# Exploring a minibinder interface on a PIN family protein

The target is a putative toxin-antitoxin system toxin component of the PIN family, from Candidatus Paceibacterota.

Target sequence: MKKPLVVIDTNIFISGLIIPRGHPYKVIRLWQDARFDVVISEQLLAEIDDVLQRKKIAARYHLTADSIKKITELLLQQGKMTSPSSGKLTVRDPKDQFILDTAFSSSADFLVTGDEDLLVLANGFSLKKLQIVTPKKFIDHISTV

Starting binder sequence: MDFTPEEQKIYEEAEKLFDKLKKEGKSNSEIMSELAKFVKKKAKPKSANVLALRIMMALFQRQ

Folding the sequences together gives this model.
């Protein structure tokens, strides 16, 4: 299989960067090793910015607005930027809509998430080529190919 | 400590740069910019930004 295109849920992405163990961390390692490409969008970057600004995280890593901007600039340089698309799949929970829209508009192969509301869609919907998986299942898949 | 031996060497050199720039009174944003440039020169191009992010988070956590 050619290099997969992947959307990573924000909480998985941040956890993998800051906690040097566990499945989210292994996903970041596989990205560093160029085993897959990551989709970036303005809304994903804004969500990452919001999470990094949270008091507990910003204090722990001594982050300021300017340093967070540097982090998001590096992510933008590394990822595959996507544009808004038409023909979006509609879901019942608006908070999950933007991540799903990103995955479809980019024609991603995988959406990596721990969110149960997203994971249940994998069982009940025709998602074309998109697979919605946990970090563990994604790691297992990439390790076999 | 989840760096490969090659990554560990880069991390240790980056740590020296981090300490130097802190002593010079550089802002955290300036330090991150310099660390990113340093890692980009040392690491494989396709890995450089992810490795730089991992090194930055590790160094800033230790303050």

Every structure here is a prediction, and every outcome is computed from those predictions rather than measured.

## The opening loop and helices 2 and 3

Q: What happens when binder aspartate 2 changes to phenylalanine and asparagine 49 to histidine?

A: The variant is disfavored by the calculation relative to the starting design. In the opening loop, Phe2 reaches target Pro20 but gives up the aspartate's packing on target Tyr25 and backbone hydrogen bond to Arg29. In helix 3, His49 keeps the asparagine's partners and adds a hydrogen bond to target Gln78. The loop's losses may outweigh that gain.

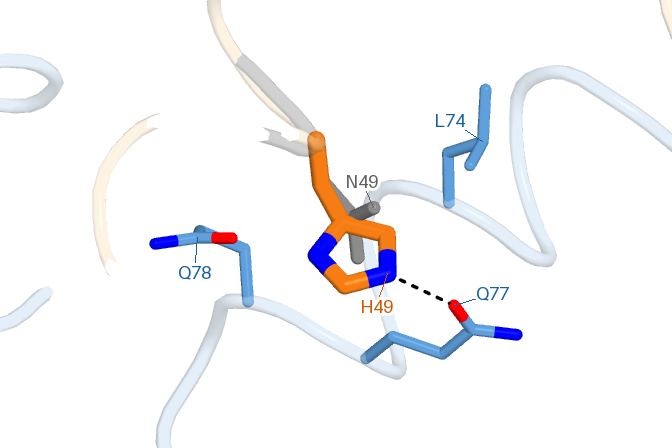
Asparagine 49 to histidine beside target Leu74, Gln77 and Gln78, with the old side chain gray, the new one orange and target residues blue. Here and below, any dashes link polar atoms that lie close in one sampled model; the discussion ignores those that don't recur across predictions.

Q: What about alanine 36 to glutamate with arginine 54 to glutamate?

A: The calculation strongly disfavors this pair and finds no reliable bound arrangement. Ala36 in helix 2 had rested on target Leu74, while Arg54 in helix 3 lay across target Tyr25, Ile28 and Arg29. Glutamate might seem a good partner for that arginine, but both substitutions put charge against largely nonpolar surface, and either could be responsible.

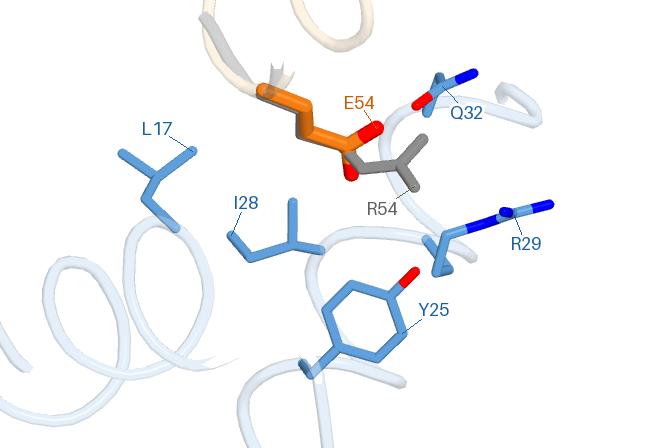
Arginine 54 to glutamate, laid onto the earlier pose, near target Tyr25, Ile28, Arg29 and Gln32.

Q: How does helix 3 respond to valine 50 to proline and glutamine 61 to phenylalanine?

A: This variant is heavily disfavored. Pro50 retains the valine's contacts with target Trp31, Gln32 and Gln78. Phe61 leaves target Arg60, stays on Tyr61 and reaches Ile18, Leu52 and Leu63, while binder Met57 shifts from target Ile18 to Leu17. The added packing does not explain the result, although proline, lacking a backbone amide hydrogen, may strain the helix.

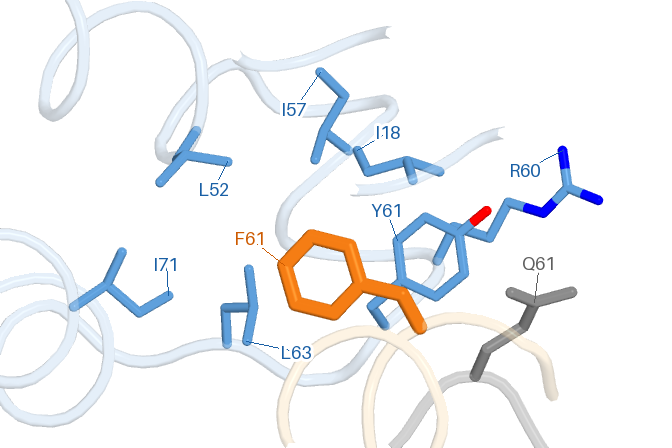
Glutamine 61 to phenylalanine among target Ile18, Leu52, Arg60, Tyr61 and Leu63.

Q: What comes of methionine 1 to proline and methionine 57 to phenylalanine?

A: The pair is favored by the calculation and becomes the best design so far, so both substitutions carry forward. Neither residue at position 1 holds a steady contact. In helix 3, Met57 touched target Ile18 and Tyr61, and Phe57 adds Leu17, Leu52 and Ile71. A broad, rigid ring probably fills this hydrophobic pocket better, though its contribution is not tested alone.

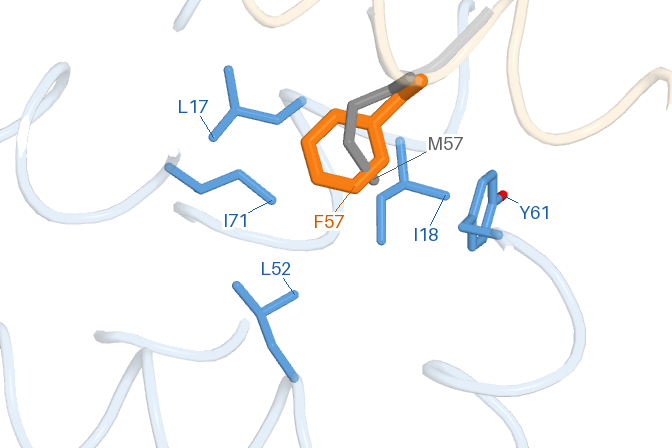
Methionine 57 to phenylalanine among target Leu17, Ile18, Leu52, Tyr61 and Ile71.

Q: How do leucine 51 to lysine and phenylalanine 60 to methionine compare with the best design so far?

A: They are strongly disfavored. Both sit in helix 3, where Lys51 leans on target Gln32 as the leucine did. Phe60 had packed against target Tyr61, but methionine only grazes that area, and binder Phe57 loses target Leu52. Removing the ring may loosen the neighboring hydrophobic contacts, though the lysine could share the blame.

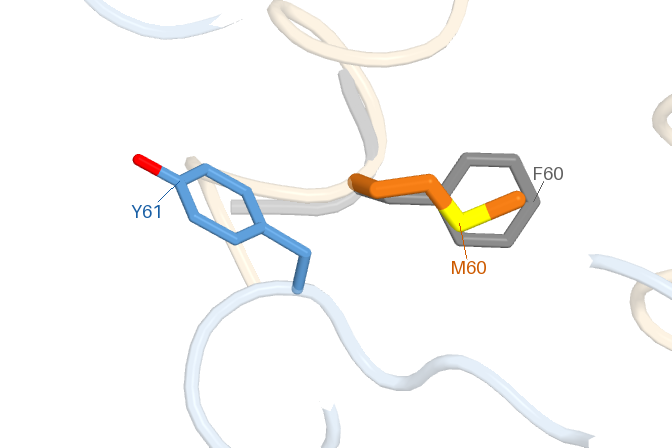
Phenylalanine 60 to methionine beside target Tyr61.

## The loops and the middle of helix 3

Q: What follows from aspartate 2 to leucine and proline 45 to tyrosine?

A: The calculation is essentially indifferent, and neither substitution is kept. Leu2 trades packing on target Tyr25 for Pro20 while preserving the backbone hydrogen bond to Tyr25, which needs no particular side chain. In the loop before helix 3, Pro45 had no lasting contact, and tyrosine merely brushes target Gln32.

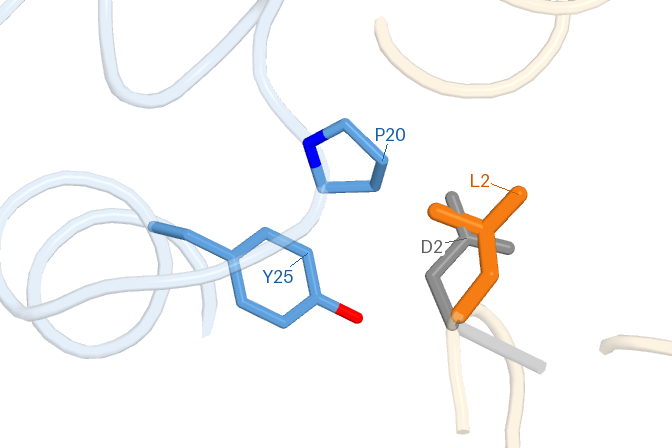
Aspartate 2 to leucine near target Pro20 and Tyr25.

Q: What if aspartate 2 to leucine comes with arginine 54 to asparagine?

A: This combination is disfavored by a wide margin. Leu2 rests on target Pro20 and Tyr25. Arg54 had hydrogen bonded to target Tyr25 and Gln32, whereas the short asparagine hardly reaches the surface. Since Leu2 was tolerated in the previous variant, position 54 is the likelier cause: relieving repulsion from target Arg29 apparently cannot repay the lost contacts.

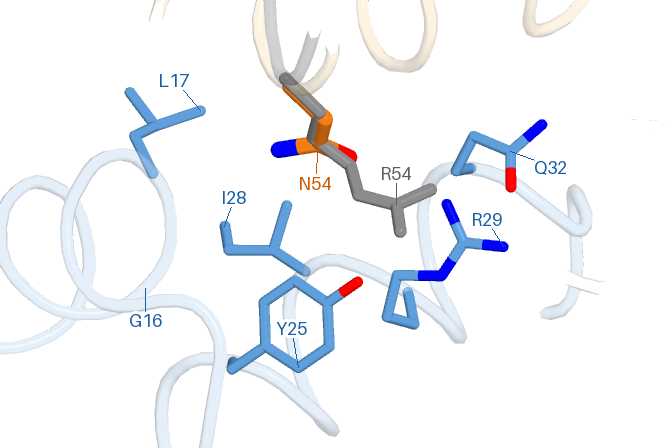
Arginine 54 to asparagine near target Leu17, Tyr25, Ile28, Arg29 and Gln32.

Q: How do asparagine 49 to phenylalanine and leucine 53 to isoleucine fare?

A: The calculation disfavors them. Phe49 packs along target Leu74, Gln77 and Gln78 but cannot reproduce the asparagine's hydrogen bonds to Gln77 and the Leu74 backbone. Ile53, branching closer to the helix backbone than leucine, keeps target Leu17, Leu74 and Leu75 but misses Ile71. Either loss could matter.

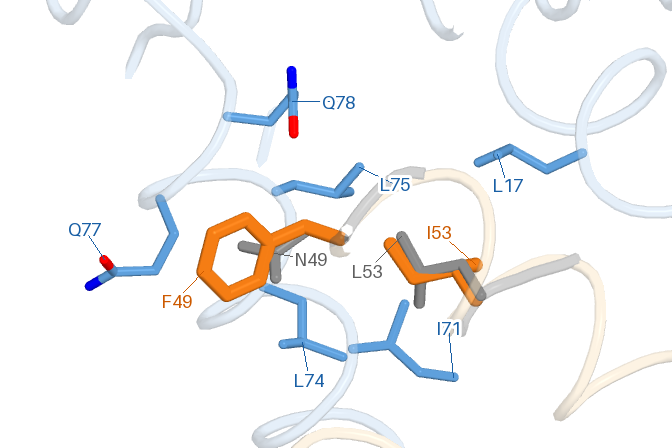
Leucine 53 to isoleucine and asparagine 49 to phenylalanine beside target Leu17, Ile71, Leu74, Leu75, Gln77 and Gln78.

Q: What is the effect of serine 47 to glycine with arginine 54 to phenylalanine?

A: Favored by the calculation, this variant becomes the best design so far, and both substitutions carry forward. In the loop, Gly47 largely gives up the serine's contact with target Gln32. Phe54 replaces the arginine's hydrogen bonds with packing on target Leu17, Tyr25, Ile28 and Arg29. A large neutral ring plausibly suits this patch by covering it without placing positive charge beside Arg29, though the glycine may also help.

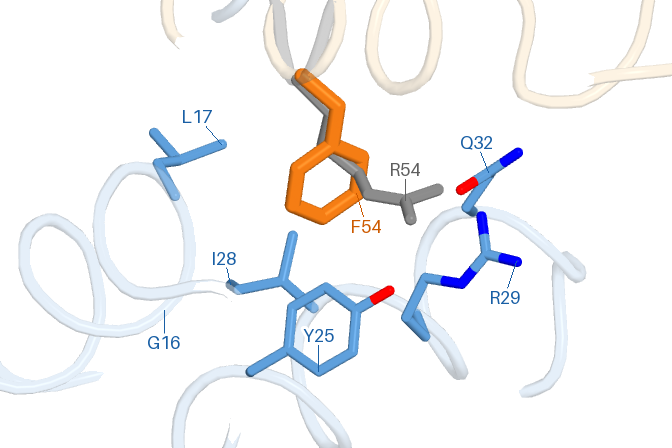
Arginine 54 to phenylalanine among target Leu17, Tyr25, Ile28, Arg29 and Gln32.

Q: What do lysine 46 to glutamine and valine 50 to isoleucine do?

A: The variant is neither favored nor disfavored, and the best design so far stands. Loop residue Gln46 keeps the lysine's contact with target Ala34 and adds a hydrogen bond to the Asp33 backbone. Ile50 meets the same target residues as valine: Trp31, Gln32 and Gln78. Small losses elsewhere, including binder Phe57's contact with target Leu52, may offset the gain.

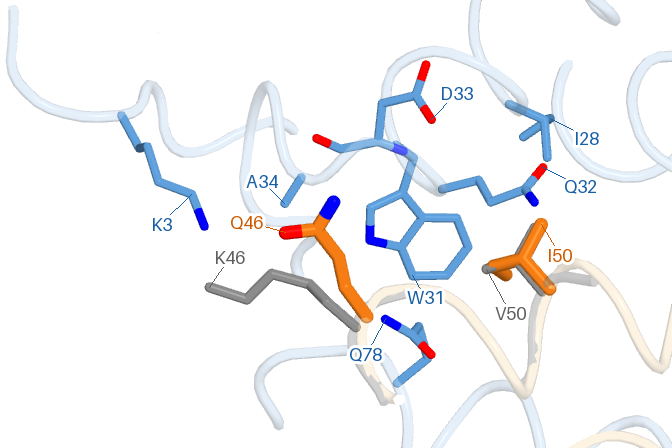
Valine 50 to isoleucine and lysine 46 to glutamine near target Trp31, Gln32, Asp33, Ala34 and Gln78.

Q: How does the opening loop take proline 1 to phenylalanine and aspartate 2 to lysine?

A: The calculation strongly disfavors the pair. Phe1 sits against target Pro20, as the proline now does. Lys2 retains a backbone hydrogen bond to target Arg29 but loses all of the aspartate's contacts with Tyr25. Bringing positive charge close to that arginine may add to the cost.

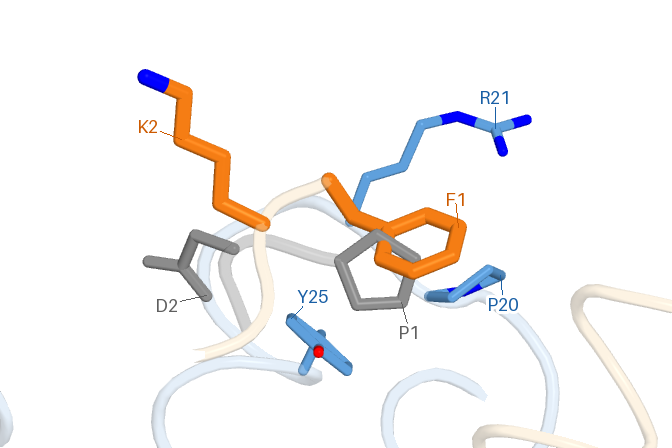
Proline 1 to phenylalanine and aspartate 2 to lysine near target Pro20, Arg21 and Tyr25, with the old binder laid onto the new pose.

## Helix 3 and the neighboring helices

Q: What results from alanine 48 to phenylalanine and methionine 56 to leucine?

A: This variant is sharply disfavored. Position 48 only skims target Gln78 with either side chain, so the ring gains nothing visible. Met56 had packed on target Leu74, which the shorter leucine scarcely reaches, and binder Asp2 loses several contacts. Methionine's length may matter, but the small local changes do not fully explain so large a drop.

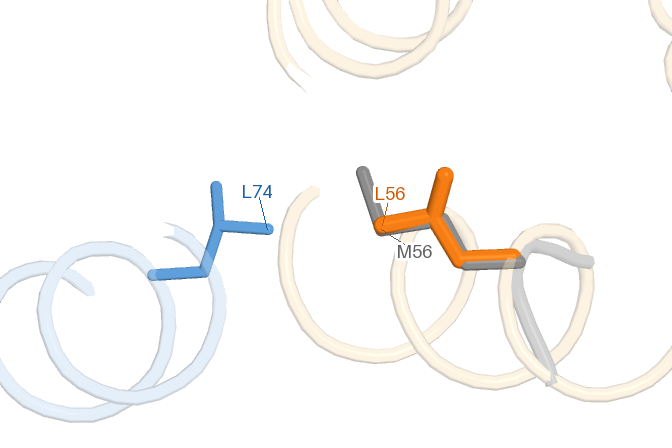
Methionine 56 to leucine beside target Leu74.

Q: What about methionine 32 to phenylalanine and phenylalanine 54 to glutamine?

A: Together they are strongly disfavored by the calculation. In helix 2, Phe32 keeps the methionine's contacts with target Ser67, Lys70 and Ile71, although binder Ala36 loses target Leu74. Gln54 hydrogen bonds to target Arg29 but abandons the ring's packing. As with asparagine and glutamate, a smaller polar residue probably leaves this patch poorly covered, though each was tried alongside another substitution.

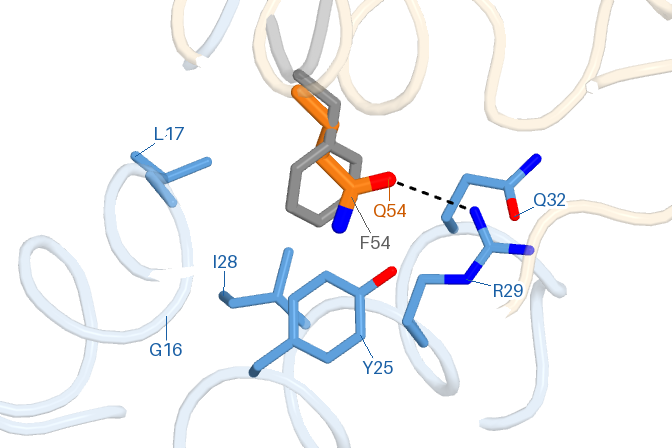
Phenylalanine 54 to glutamine near target Leu17, Tyr25, Ile28 and Arg29.

Q: How are threonine 4 to glutamine and phenylalanine 57 to isoleucine judged?

A: The calculation disfavors this variant. Loop position 4 makes only glancing contact with target Arg29 either way. Ile57 keeps target Leu17 but loses Ile18, Leu52, Tyr61 and Ile71, and binder Phe60 comes away from target Tyr61. This suggests that the pocket needs size and reach as well as hydrophobicity.

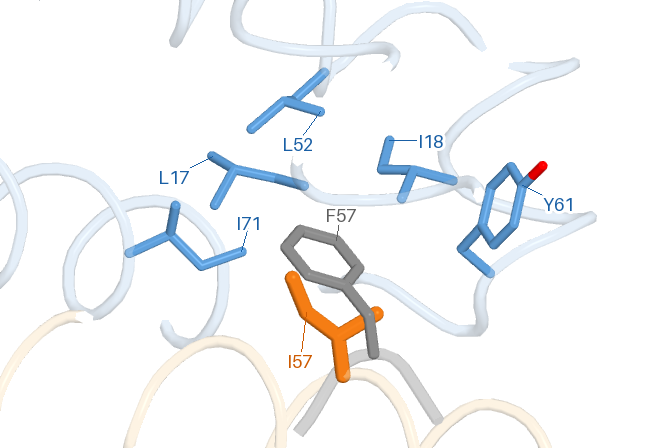
Phenylalanine 57 to isoleucine among target Leu17, Ile18, Leu52, Tyr61 and Ile71.

Q: What happens with glutamate 7 to serine and asparagine 28 to methionine?

A: These substitutions are disfavored by the calculation. From helix 1, Glu7 had formed a salt bridge with target Arg29 and a hydrogen bond to Gln32, and the short, uncharged serine makes neither. In helix 2, Met28 lies against target His62 but lacks the asparagine's hydrogen bond to its backbone. Both polar losses may contribute.

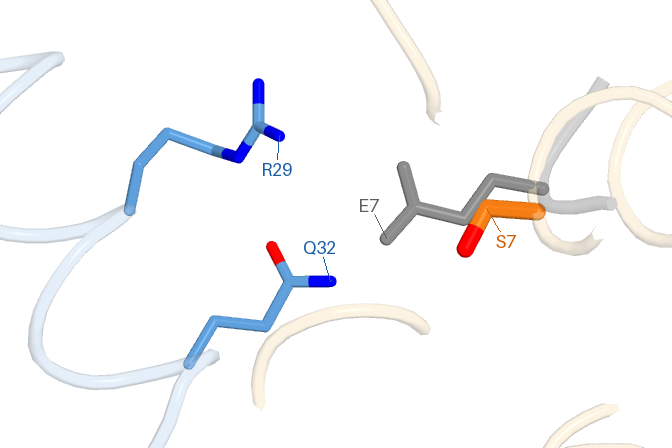
Glutamate 7 to serine near target Arg29 and Gln32.

Q: How does glutamate 7 to alanine fare with alanine 48 to leucine?

A: The calculation strongly disfavors the variant and cannot place it on the target with confidence, so its contacts are unknown. Alanine cannot supply the glutamate's bonds to target Arg29 and Gln32, and leucine adds bulk where Ala48 only skimmed target Gln78. Earlier variants that removed Glu7 or enlarged Ala48 were also disfavored, so either substitution could be at fault.

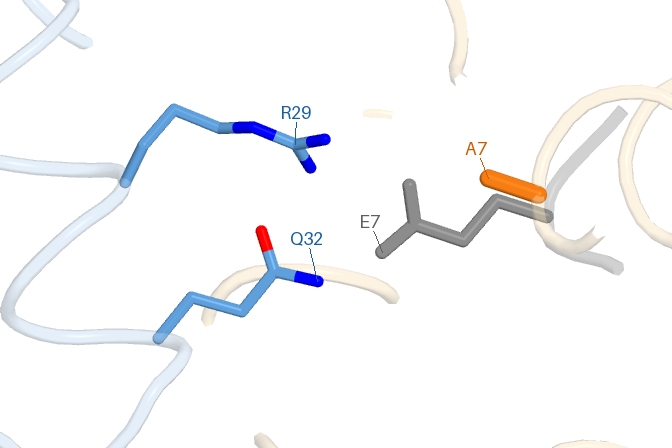
Glutamate 7 to alanine, laid onto the earlier pose, near target Arg29 and Gln32.

## The interface as a whole

The best design overall carries methionine 1 to proline, serine 47 to glycine, arginine 54 to phenylalanine and methionine 57 to phenylalanine. The calculation strongly favors it over the starting design and predicts its interface with confidence.

Final binder sequence: PDFTPEEQKIYEEAEKLFDKLKKEGKSNSEIMSELAKFVKKKAKPKGANVLALFIMFALFQRQ

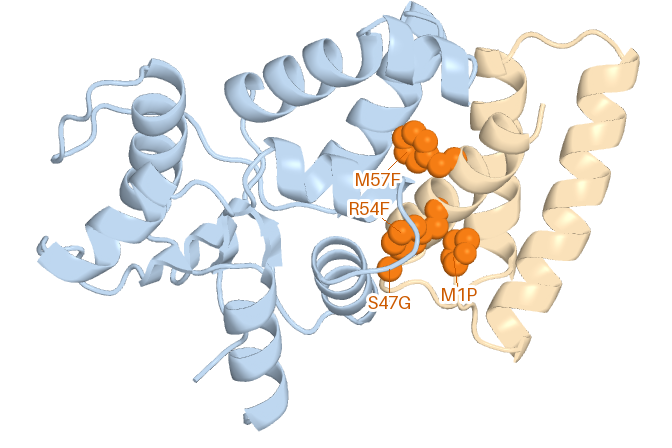
The final complex, with the target pale blue, the binder pale orange and the side chains that differ from the start shown as orange spheres.

The predictions favor a hydrophobic face on binder helix 3, led by two aromatic rings. Phe54 covers target Leu17, Tyr25, Ile28 and Arg29, while Phe57 fills the pocket formed by target Leu17, Ile18, Leu52, Tyr61 and Ile71. Around them, the favored designs keep Leu53 and Met56 against target Leu74, Phe60 against target Tyr61, and valine at 50, where isoleucine also appears tolerated.

At the edges, the predictions favor an acidic Glu7 paired with target Arg29, Asn28 bonded to the target His62 backbone, and an opening loop held against target Tyr25. They argue against smaller polar residues at binder position 54, shorter side chains at 56 and 57, lysine at 2, proline at 50, glutamate at 36 and bulk at 48 or 49. Because every variant pairs two substitutions, each of these preferences remains an inference.